Editing a nanobody against PhoB

The target was the bacterial phosphate regulon transcriptional regulatory protein PhoB.

Target sequence: MIVWGDLMINLGNYEVSIRGESIDLTLKEYELLKYLAMHRSRVFTRDDLLTAVWGYNYFGGPRTVDVHVRRLRMKIERHGVKIITTVRGVGYKFGE

Starting nanobody, numbered sequentially along the chain: QVKLEESGGGSVQAGGSLRLSCAASGHIGSLYNMGWFRQVPGKEREGVARISSIDGGTWYADSVRDRFTISQDNAKNTVYLQMNSLKLEDTAIYYCTLYDLDRGPHESDEPVWGQGTQVTVSS

Predicted starting complex, target first:
């Protein structure tokens, strides 16, 4: 279980909630959120995240990461919880 | 459920060309990759080429780079593999695949596979 303000991430069952309200995520949205949250202080490049979350068998472009970050922000940050920070010129990290 | 329908396989002499097609039908998410794997009997399947619906990004195995070209027609959910300068070692069963990036967390993380189409290159 990861807790970040009103956000709760259940590591065992793919559930994500804000103040008890379930948030519907796709598999890769959940896995991206979980990966970032488990490494809170680290900044990851798009290539790092592609490899870690999508694996070596996925060979789309780095825009895949950007699309998923945008979707996560739309689903979660509109509830007042900052979950992902863009580090300009580098990539993404969890939180502030 | 998604179904994949492959066509274009066959026999050709070394140095020749073939064009494979794969049409996807059924319920498909907005983000997906399509591509091709191949398998020689008795060996593991290997990736050949993939293309992303997000940005048209492509990937090719080193063994086919500069000889094969993958392309897509998004309006028809169809992917094509143009295979030029074919070699004896390209003989294999070619499988179309679709990996749906919009599946839920309790759905399988496995691609959808076509039935396969035989490509035979002879000297």
């Amino acid at each position: 279980m990861i807790v970040w303000g009103d956000l709760m991430i259940n590591l065992g069952n793919y559930e994500v909630s804000i103040r008890g309200e379930s948030i519907d995520l796709t598999l890769k949205e959940y896995e991206l959120l979980k990966y970032l949250a488990m490494h809170r202080s680290r900044v990851f490049t798009r290539d790092d995240l592609l490899t870690a979350v999508w694996g070596y068998n996925y060979f789309g472009g780095p825009r895949t990461v950007d699309v998923h970050v945008r979707r996560l922000r739309m689903k979660i940050e509109r509830h007042g919880v900052k979950i992902i920070t863009t580090v300009r010129g580098v990539g993404y990290k969890f939180g502030e | 459920q998604v179904k994949l329908e492959e066509s274009g396989g066959g026999s050709v002499q070394a140095g020749g060309s073939l064009r494979l097609s794969c049409a996807a039908s059924g319920h498909i998410g907005s983000l997906y990759n399509m591509g091709w794997f191949r398998q020689v009997p008795g060996k593991e399947r290997e990736g050949v080429a993939r293309i992303s619906s997000i940005d048209g990004g492509t990937w090719y195995a080193d063994s086919v780079r500069d000889r094969f070209t993958i392309s897509q027609d998004n309006a028809k959910n169809t992917v094509y593999l143009q295979m030029n300068s074919l070699k004896l070692e390209d003989t294999a069963i070619y499988y179309c695949t679709l990996y749906d990036l919009d599946r839920g967390p309790h759905e399988s993380d496995e691609p959808v596979w076509g039935q396969g189409t035989q490509v035979t290159v002879s000297s």

All structures and binding effects described here were computed rather than measured.

1. The D55S, D102R mutant was predicted to lose affinity relative to the parent sequence, meaning the best design so far. In the binder, Asp55 of CDR2 had only grazed target Gly61 and Arg63, whereas Asp102 of CDR3 had formed a salt bridge with target Arg71. Reversing that charge may have caused repulsion, but the mutant could not be placed reliably on the target. Neither edit was kept.

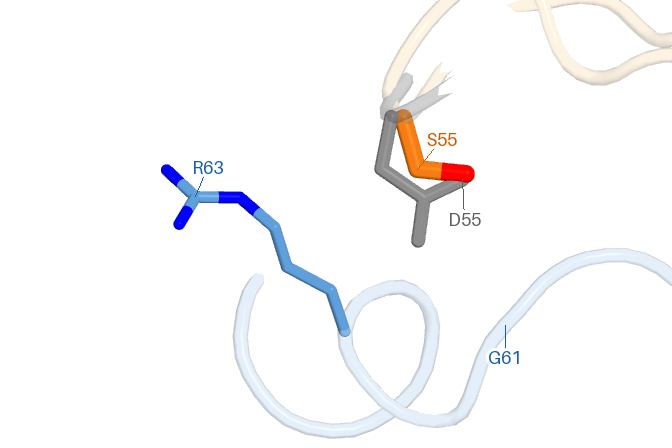
D55S near target Gly61 and Arg63, overlaid on the parent pose, with the old side chain gray, the new one orange and target residues blue. Dashes in these pictures mark polar contacts in a single prediction; the text counts only contacts that most of the models share.

2. L31I and R103Y probably left the binder binding less tightly, according to the prediction, and were dropped. Leu31 in CDR1 had packed against target Val67 and Arg71, and Arg103 in CDR3 had shared a backbone hydrogen bond with target Leu27. Isoleucine branches closer to the backbone than leucine and may have fitted less well, although no dependable pose emerged.

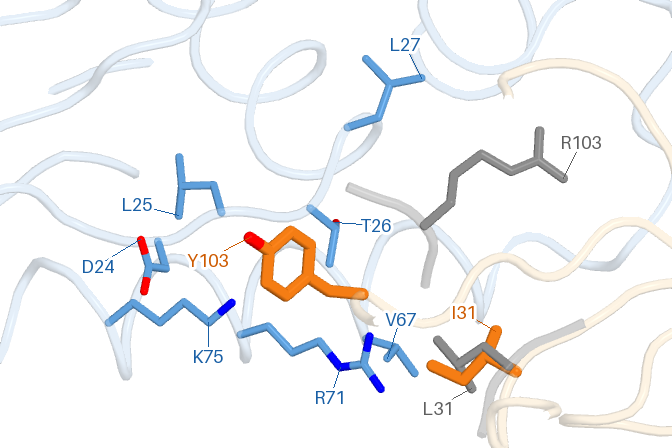
L31I and R103Y overlaid on the parent pose, with target residues including Leu27, Val67 and Arg71.

3. Following L31G and T58Q, the binder was expected to bind less tightly, and the parent sequence stood. Glycine removed the side chain that had rested on target Val67 and Arg71, while Thr58 in CDR2 had only brushed target Phe59. Lost packing or a looser CDR1 was a plausible cause, but the mutant's position was uncertain.

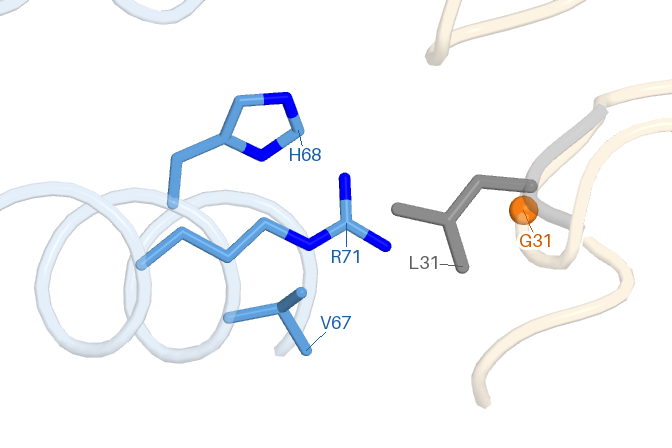
L31G beside target Val67, His68 and Arg71.

4. With R50K and Y99F in place, predicted binding fell, and both were discarded. Arg50 in CDR2 had hydrogen-bonded to the backbone of target Asn57 and lain against target Phe59; Tyr99 in CDR3 had scarcely reached target Lys28. Lysine retained the charge but lacked arginine's flat guanidinium group, which may have suited the aromatic ring. No reliable pose was available to check this.

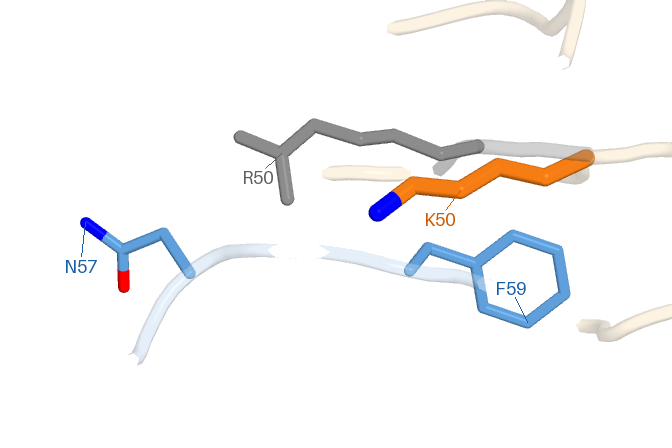
R50K beside target Asn57 and Phe59.

5. L31F with R103Q was predicted to be detrimental to binding and was set aside. The edits put a bulky ring where binder Leu31 had met target Val67 and Arg71, and removed the charge from the residue bonded to the backbone of target Leu27. Crowding was conceivable, but the new contacts could not be established.

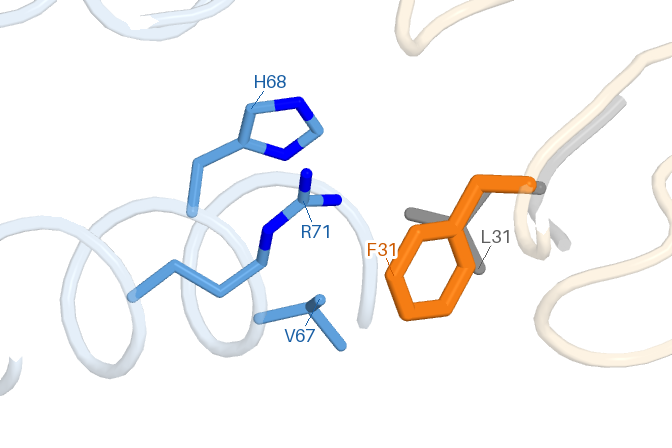
L31F with target Val67, His68 and Arg71.

6. Y99H and R103N weakened predicted binding and were not retained. Binder Tyr99 had made only marginal contact with target Lys28, and binder Arg103 had held target Leu27 through backbone atoms that asparagine also has. The old contacts therefore offered little explanation, and the new ones were uncertain.

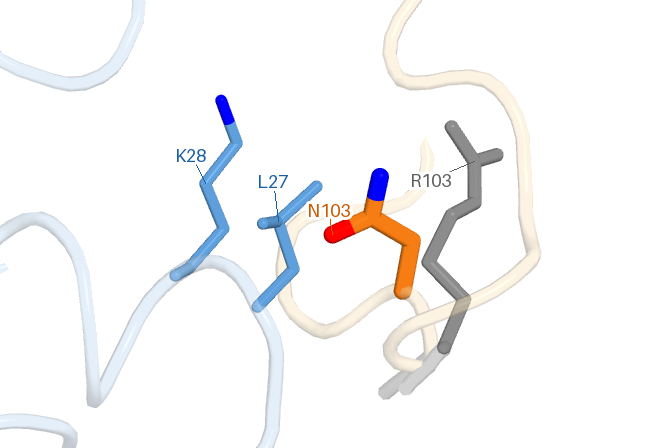
R103N beside target Leu27 and Lys28.

7. The Y99M, R103K mutant was expected to lose affinity, leaving the parent sequence unchanged. Methionine replaced the binder's ring near target Lys28, and lysine conserved the charge of binder Arg103. Keeping that charge was evidently insufficient in this pairing, but without a trustworthy pose the cause remained open.

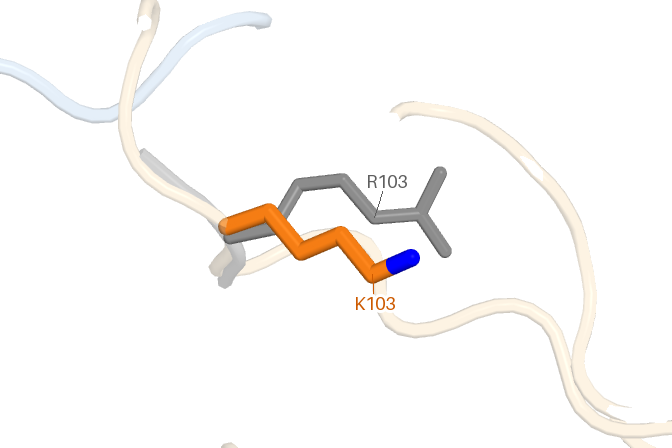
R103K, with no target residue near enough to be drawn.

8. L101P and D109E probably loosened binding, as modelled, and were rejected. In CDR3, Leu101 had packed against target Tyr58, while Asp109 had touched target Leu27 and formed a salt bridge with target Lys28. Proline may have distorted the loop, or the longer glutamate may have misplaced the charge; the mutant had no well-defined pose.

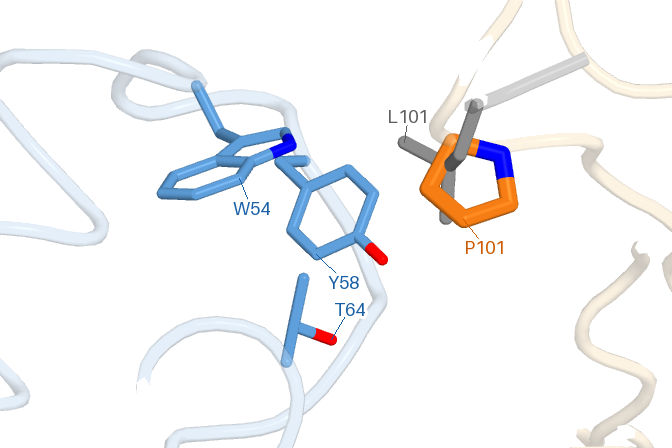
L101P among target Trp54, Tyr58 and Thr64.

9. Following R50L and Y99L, the binder was predicted to hold the target less tightly, so neither edit went forward. A leucine side chain could not reproduce the hydrogen bond from binder Arg50 to target Asn57, and offered no flat face to target Phe59. The binder also lost its ring near target Lys28. With no convincing pose, either change could have been responsible.

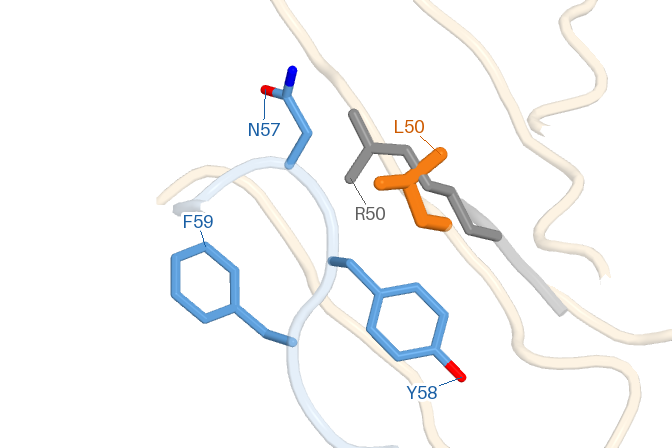
R50L near target Asn57, Tyr58 and Phe59.

10. With T58Q and P105H in place, computed binding fell, and the parent sequence was retained. Pro105 in CDR3 had nestled against target Tyr14, Thr26 and Leu27, whereas binder Thr58 had hardly met target Phe59. A larger, more polar histidine may have disturbed both loop shape and packing, though its placement was unresolved.

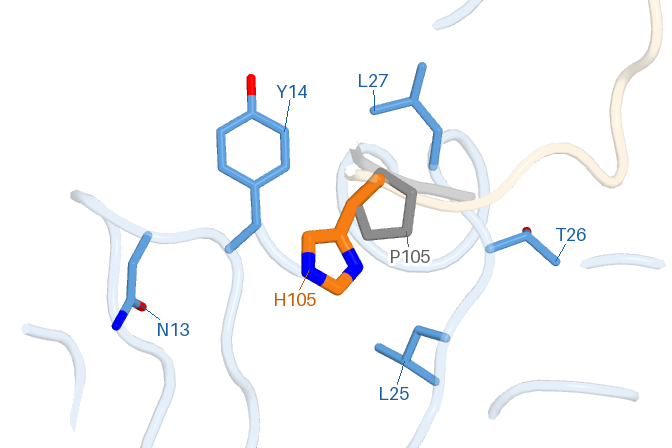
P105H with target residues including Tyr14, Thr26 and Leu27.

11. N33T with G57M was predicted to be beneficial for binding, and this mutant became the parent sequence. Asn33 in CDR1 had only skimmed target Tyr58 and Gly60, but Thr33 packed against that tyrosine. Gly57 in CDR2 had made no steady contact, but Met57 reached target Gly61. Both edits added nonpolar surface where contact had been sparse, so either could have contributed.

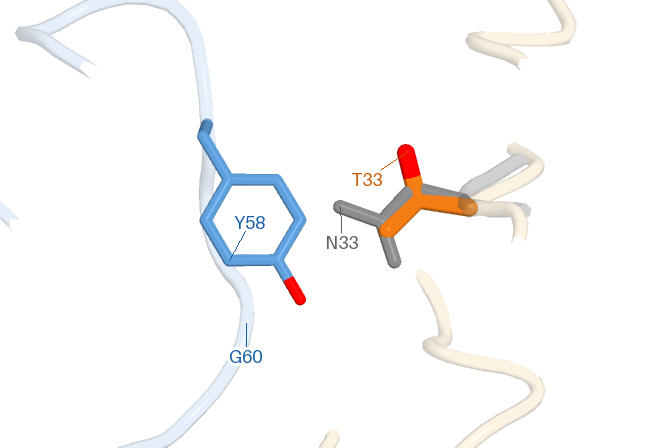
N33T beside target Tyr58 and Gly60.

12. D102T and R103Y had little effect on predicted binding and were not adopted. The salt bridge from binder Asp102 to target Arg71 disappeared, as did the backbone bond from binder Arg103 to target Leu27. The binder took a different pose, with both new residues lightly touching target Arg71. Removing the positive charge of Arg103, which had lain near target Lys28, may have offset the losses.

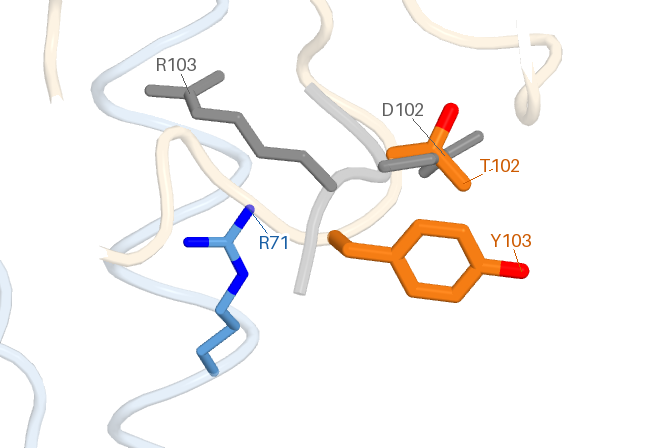
R103Y and D102T near target Arg71, with the parent binder overlaid on the new pose.

13. The L101M, P105G mutant was predicted to lose much of its affinity and was discarded. Binder Leu101 had rested on target Tyr58, and binder Pro105 on target Tyr14, Thr26 and Leu27. Both replacements were more flexible, and glycine offered no side chain for packing. CDR3 may thus have lost its shape, although no reliable complex was obtained.

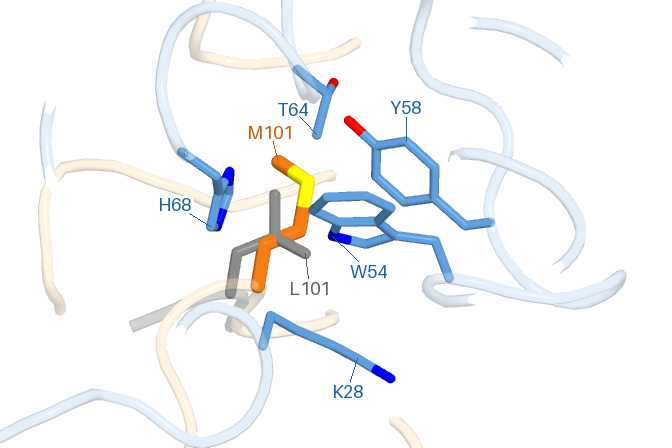
L101M overlaid on the parent pose, with target residues including Trp54, Tyr58 and Thr64.

14. S30V and P105W probably left the binder binding far less tightly, by the prediction, and were dropped. Ser30 in CDR1 had hydrogen-bonded to target Arg71, and valine lacked its hydroxyl. Tryptophan may also have been too large for the proline's place against target Tyr14, Thr26 and Leu27. The mutant's own contacts remained uncertain.

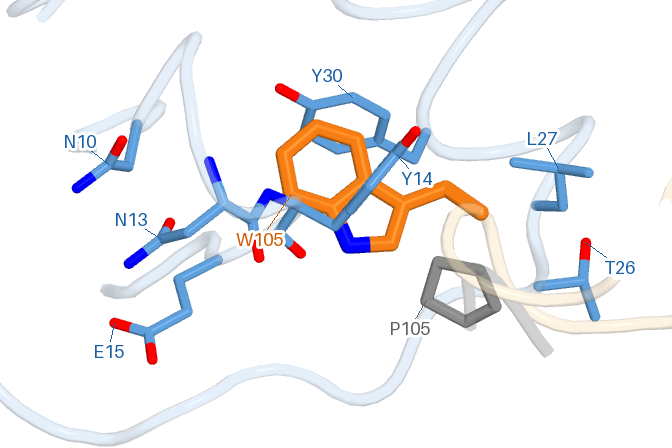
P105W overlaid on the parent pose, with target residues including Tyr14, Thr26 and Leu27.

15. Following L101I and G104D, the binder was expected to bind less tightly, and the parent sequence stood. Isoleucine reshaped the side chain that had met target Tyr58. Aspartate added charge and restricted the backbone where binder Gly104 had passed close to target Thr26 and Leu27. Either might have strained CDR3, but the mutant could not be positioned with confidence.

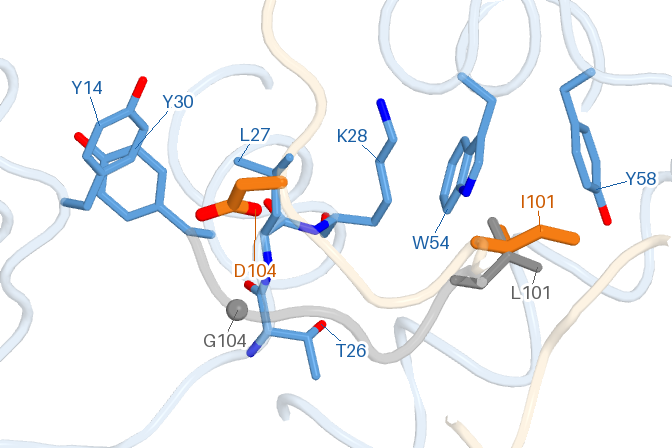
L101I and G104D overlaid on the parent pose, with target residues including Thr26, Leu27 and Tyr58.

16. With R50K and P105S in place, predicted binding fell sharply, and neither was kept. Binder Arg50 had lain against target Phe59, and binder Pro105 against target Tyr14, Thr26 and Leu27. No dependable pose emerged. Small, polar serine may have been a poor substitute for the proline ring, although R50K had also accompanied an earlier loss.

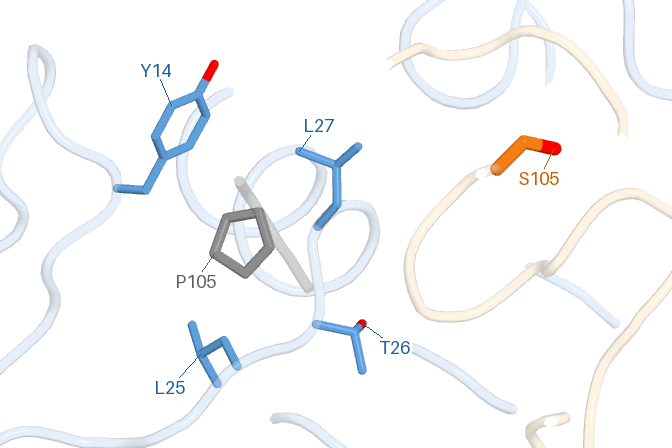
P105S overlaid on the parent pose, near target Tyr14, Leu25, Thr26 and Leu27.

17. R50F with I54L was predicted to be highly beneficial for binding, and both entered the parent sequence. Binder Phe50 took over the contact with target Phe59, pairing two aromatic rings. In CDR2, Ile54 had packed against target Arg63 and Thr64, whereas Leu54 met Arg63 and Val67. Binder Ser30 lost its hydrogen bond to target Arg71, and binder Leu31 its packing with target Val67 and Arg71. Better hydrophobic fit in CDR2 presumably outweighed those losses.

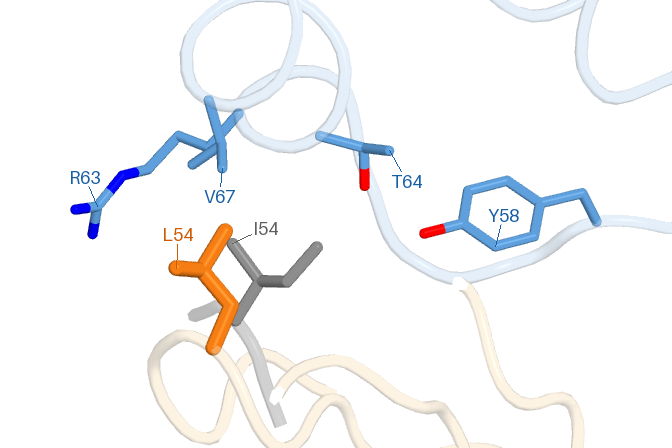
I54L among target Tyr58, Arg63, Thr64 and Val67.

18. S30T and L54I had essentially no effect on modelled binding and were not carried forward. Binder Thr30, like serine, only grazed target Arg71. The restored Ile54 kept contact with target Arg63 and exchanged Val67 for Thr64, while binder Leu31 and Ser52 gained packing against target Arg71 and Gly60, respectively. This suggested that Phe50 had supplied most of the preceding gain, although S30T prevented a clean comparison.

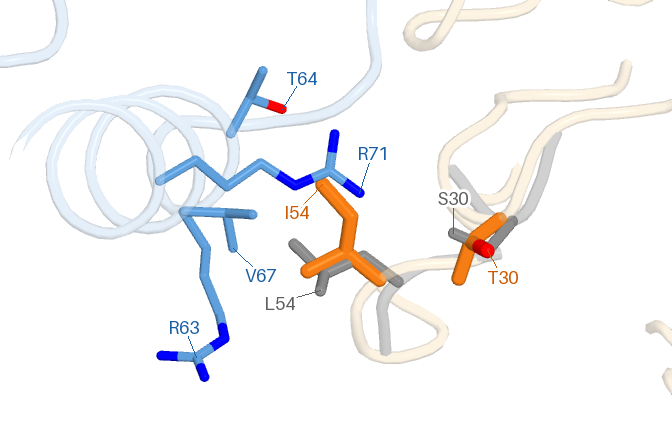
L54I and S30T with target Arg63, Thr64, Val67 and Arg71.

19. The R103K, P105T mutant was predicted to lose a great deal of affinity and was rejected. Binder Lys103 lacked the backbone bond to target Leu27 and only brushed it and Lys28. Binder Thr105 barely reached Leu27, where proline had packed against both that residue and target Tyr14. Binder Asp109 also lost its packing with Leu27. New contacts, from binder Thr33 to target Phe59 and from binder Leu101 to target Trp54 and Thr64, apparently failed to compensate.

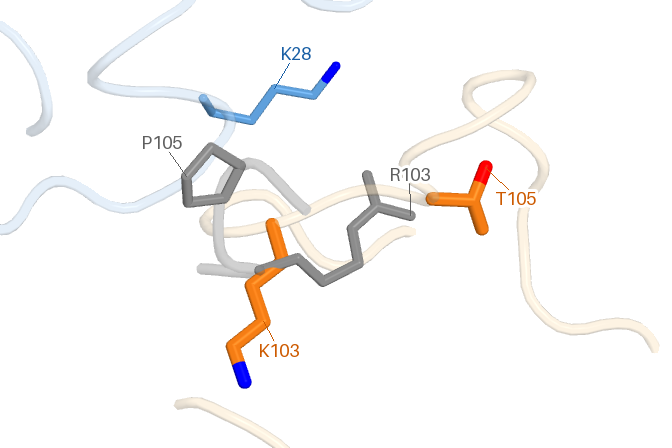
P105T and R103K near target Lys28, with the parent binder overlaid on the new pose.

The best design was mutant 17, carrying N33T, R50F, I54L and G57M. Its predicted binding was far better than that of the starting nanobody, and its interface was modelled with moderate confidence.

Final sequence: QVKLEESGGGSVQAGGSLRLSCAASGHIGSLYTMGWFRQVPGKEREGVAFISSLDGMTWYADSVRDRFTISQDNAKNTVYLQMNSLKLEDTAIYYCTLYDLDRGPHESDEPVWGQGTQVTVSS

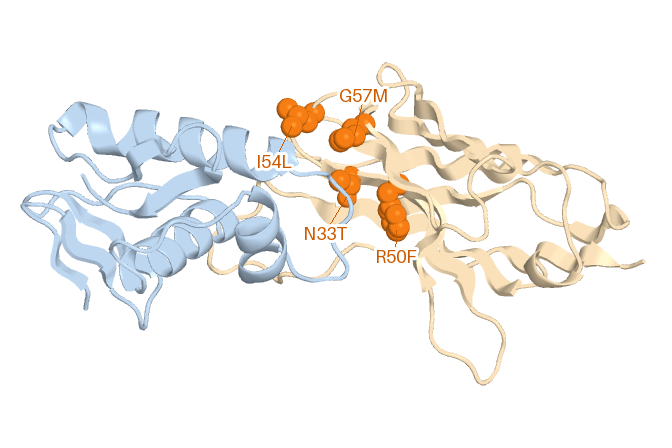
The final complex, with the target pale blue, the binder pale orange and side chains that differ from the start as orange spheres.

The predictions favored a binder that covered the target's neighboring aromatic residues. Binder Phe50, Trp59 and framework Phe37 surrounded target Phe59, while binder Thr33, Tyr99 and Leu101 packed against target Tyr58. An aromatic ring appeared best at binder position 50, where mutants bearing lysine or leucine fared worse. Position 54 accepted either leucine or isoleucine beside target Arg63. Binder Met57 was not among the final contacts, so its value remained unclear.

The favored design also set acidic side chains against the target's basic ones, pairing binder Asp55, Asp102 and Asp109 with target Arg63, Arg71 and Lys28, respectively. In CDR3, Pro105 packed against target Tyr14 and Leu27, His106 joined it at that tyrosine, and Arg103 bonded to the leucine's backbone, although Asp102 and Arg103 could be replaced together in a different pose. Every mutant that altered binder Leu31, Tyr99, Leu101 or Pro105 lost predicted affinity. Because the edits came in pairs, individual blame was uncertain, but the predictions favored preserving those residues, especially the compact, rigid proline, and avoiding a positive charge opposite target Arg71.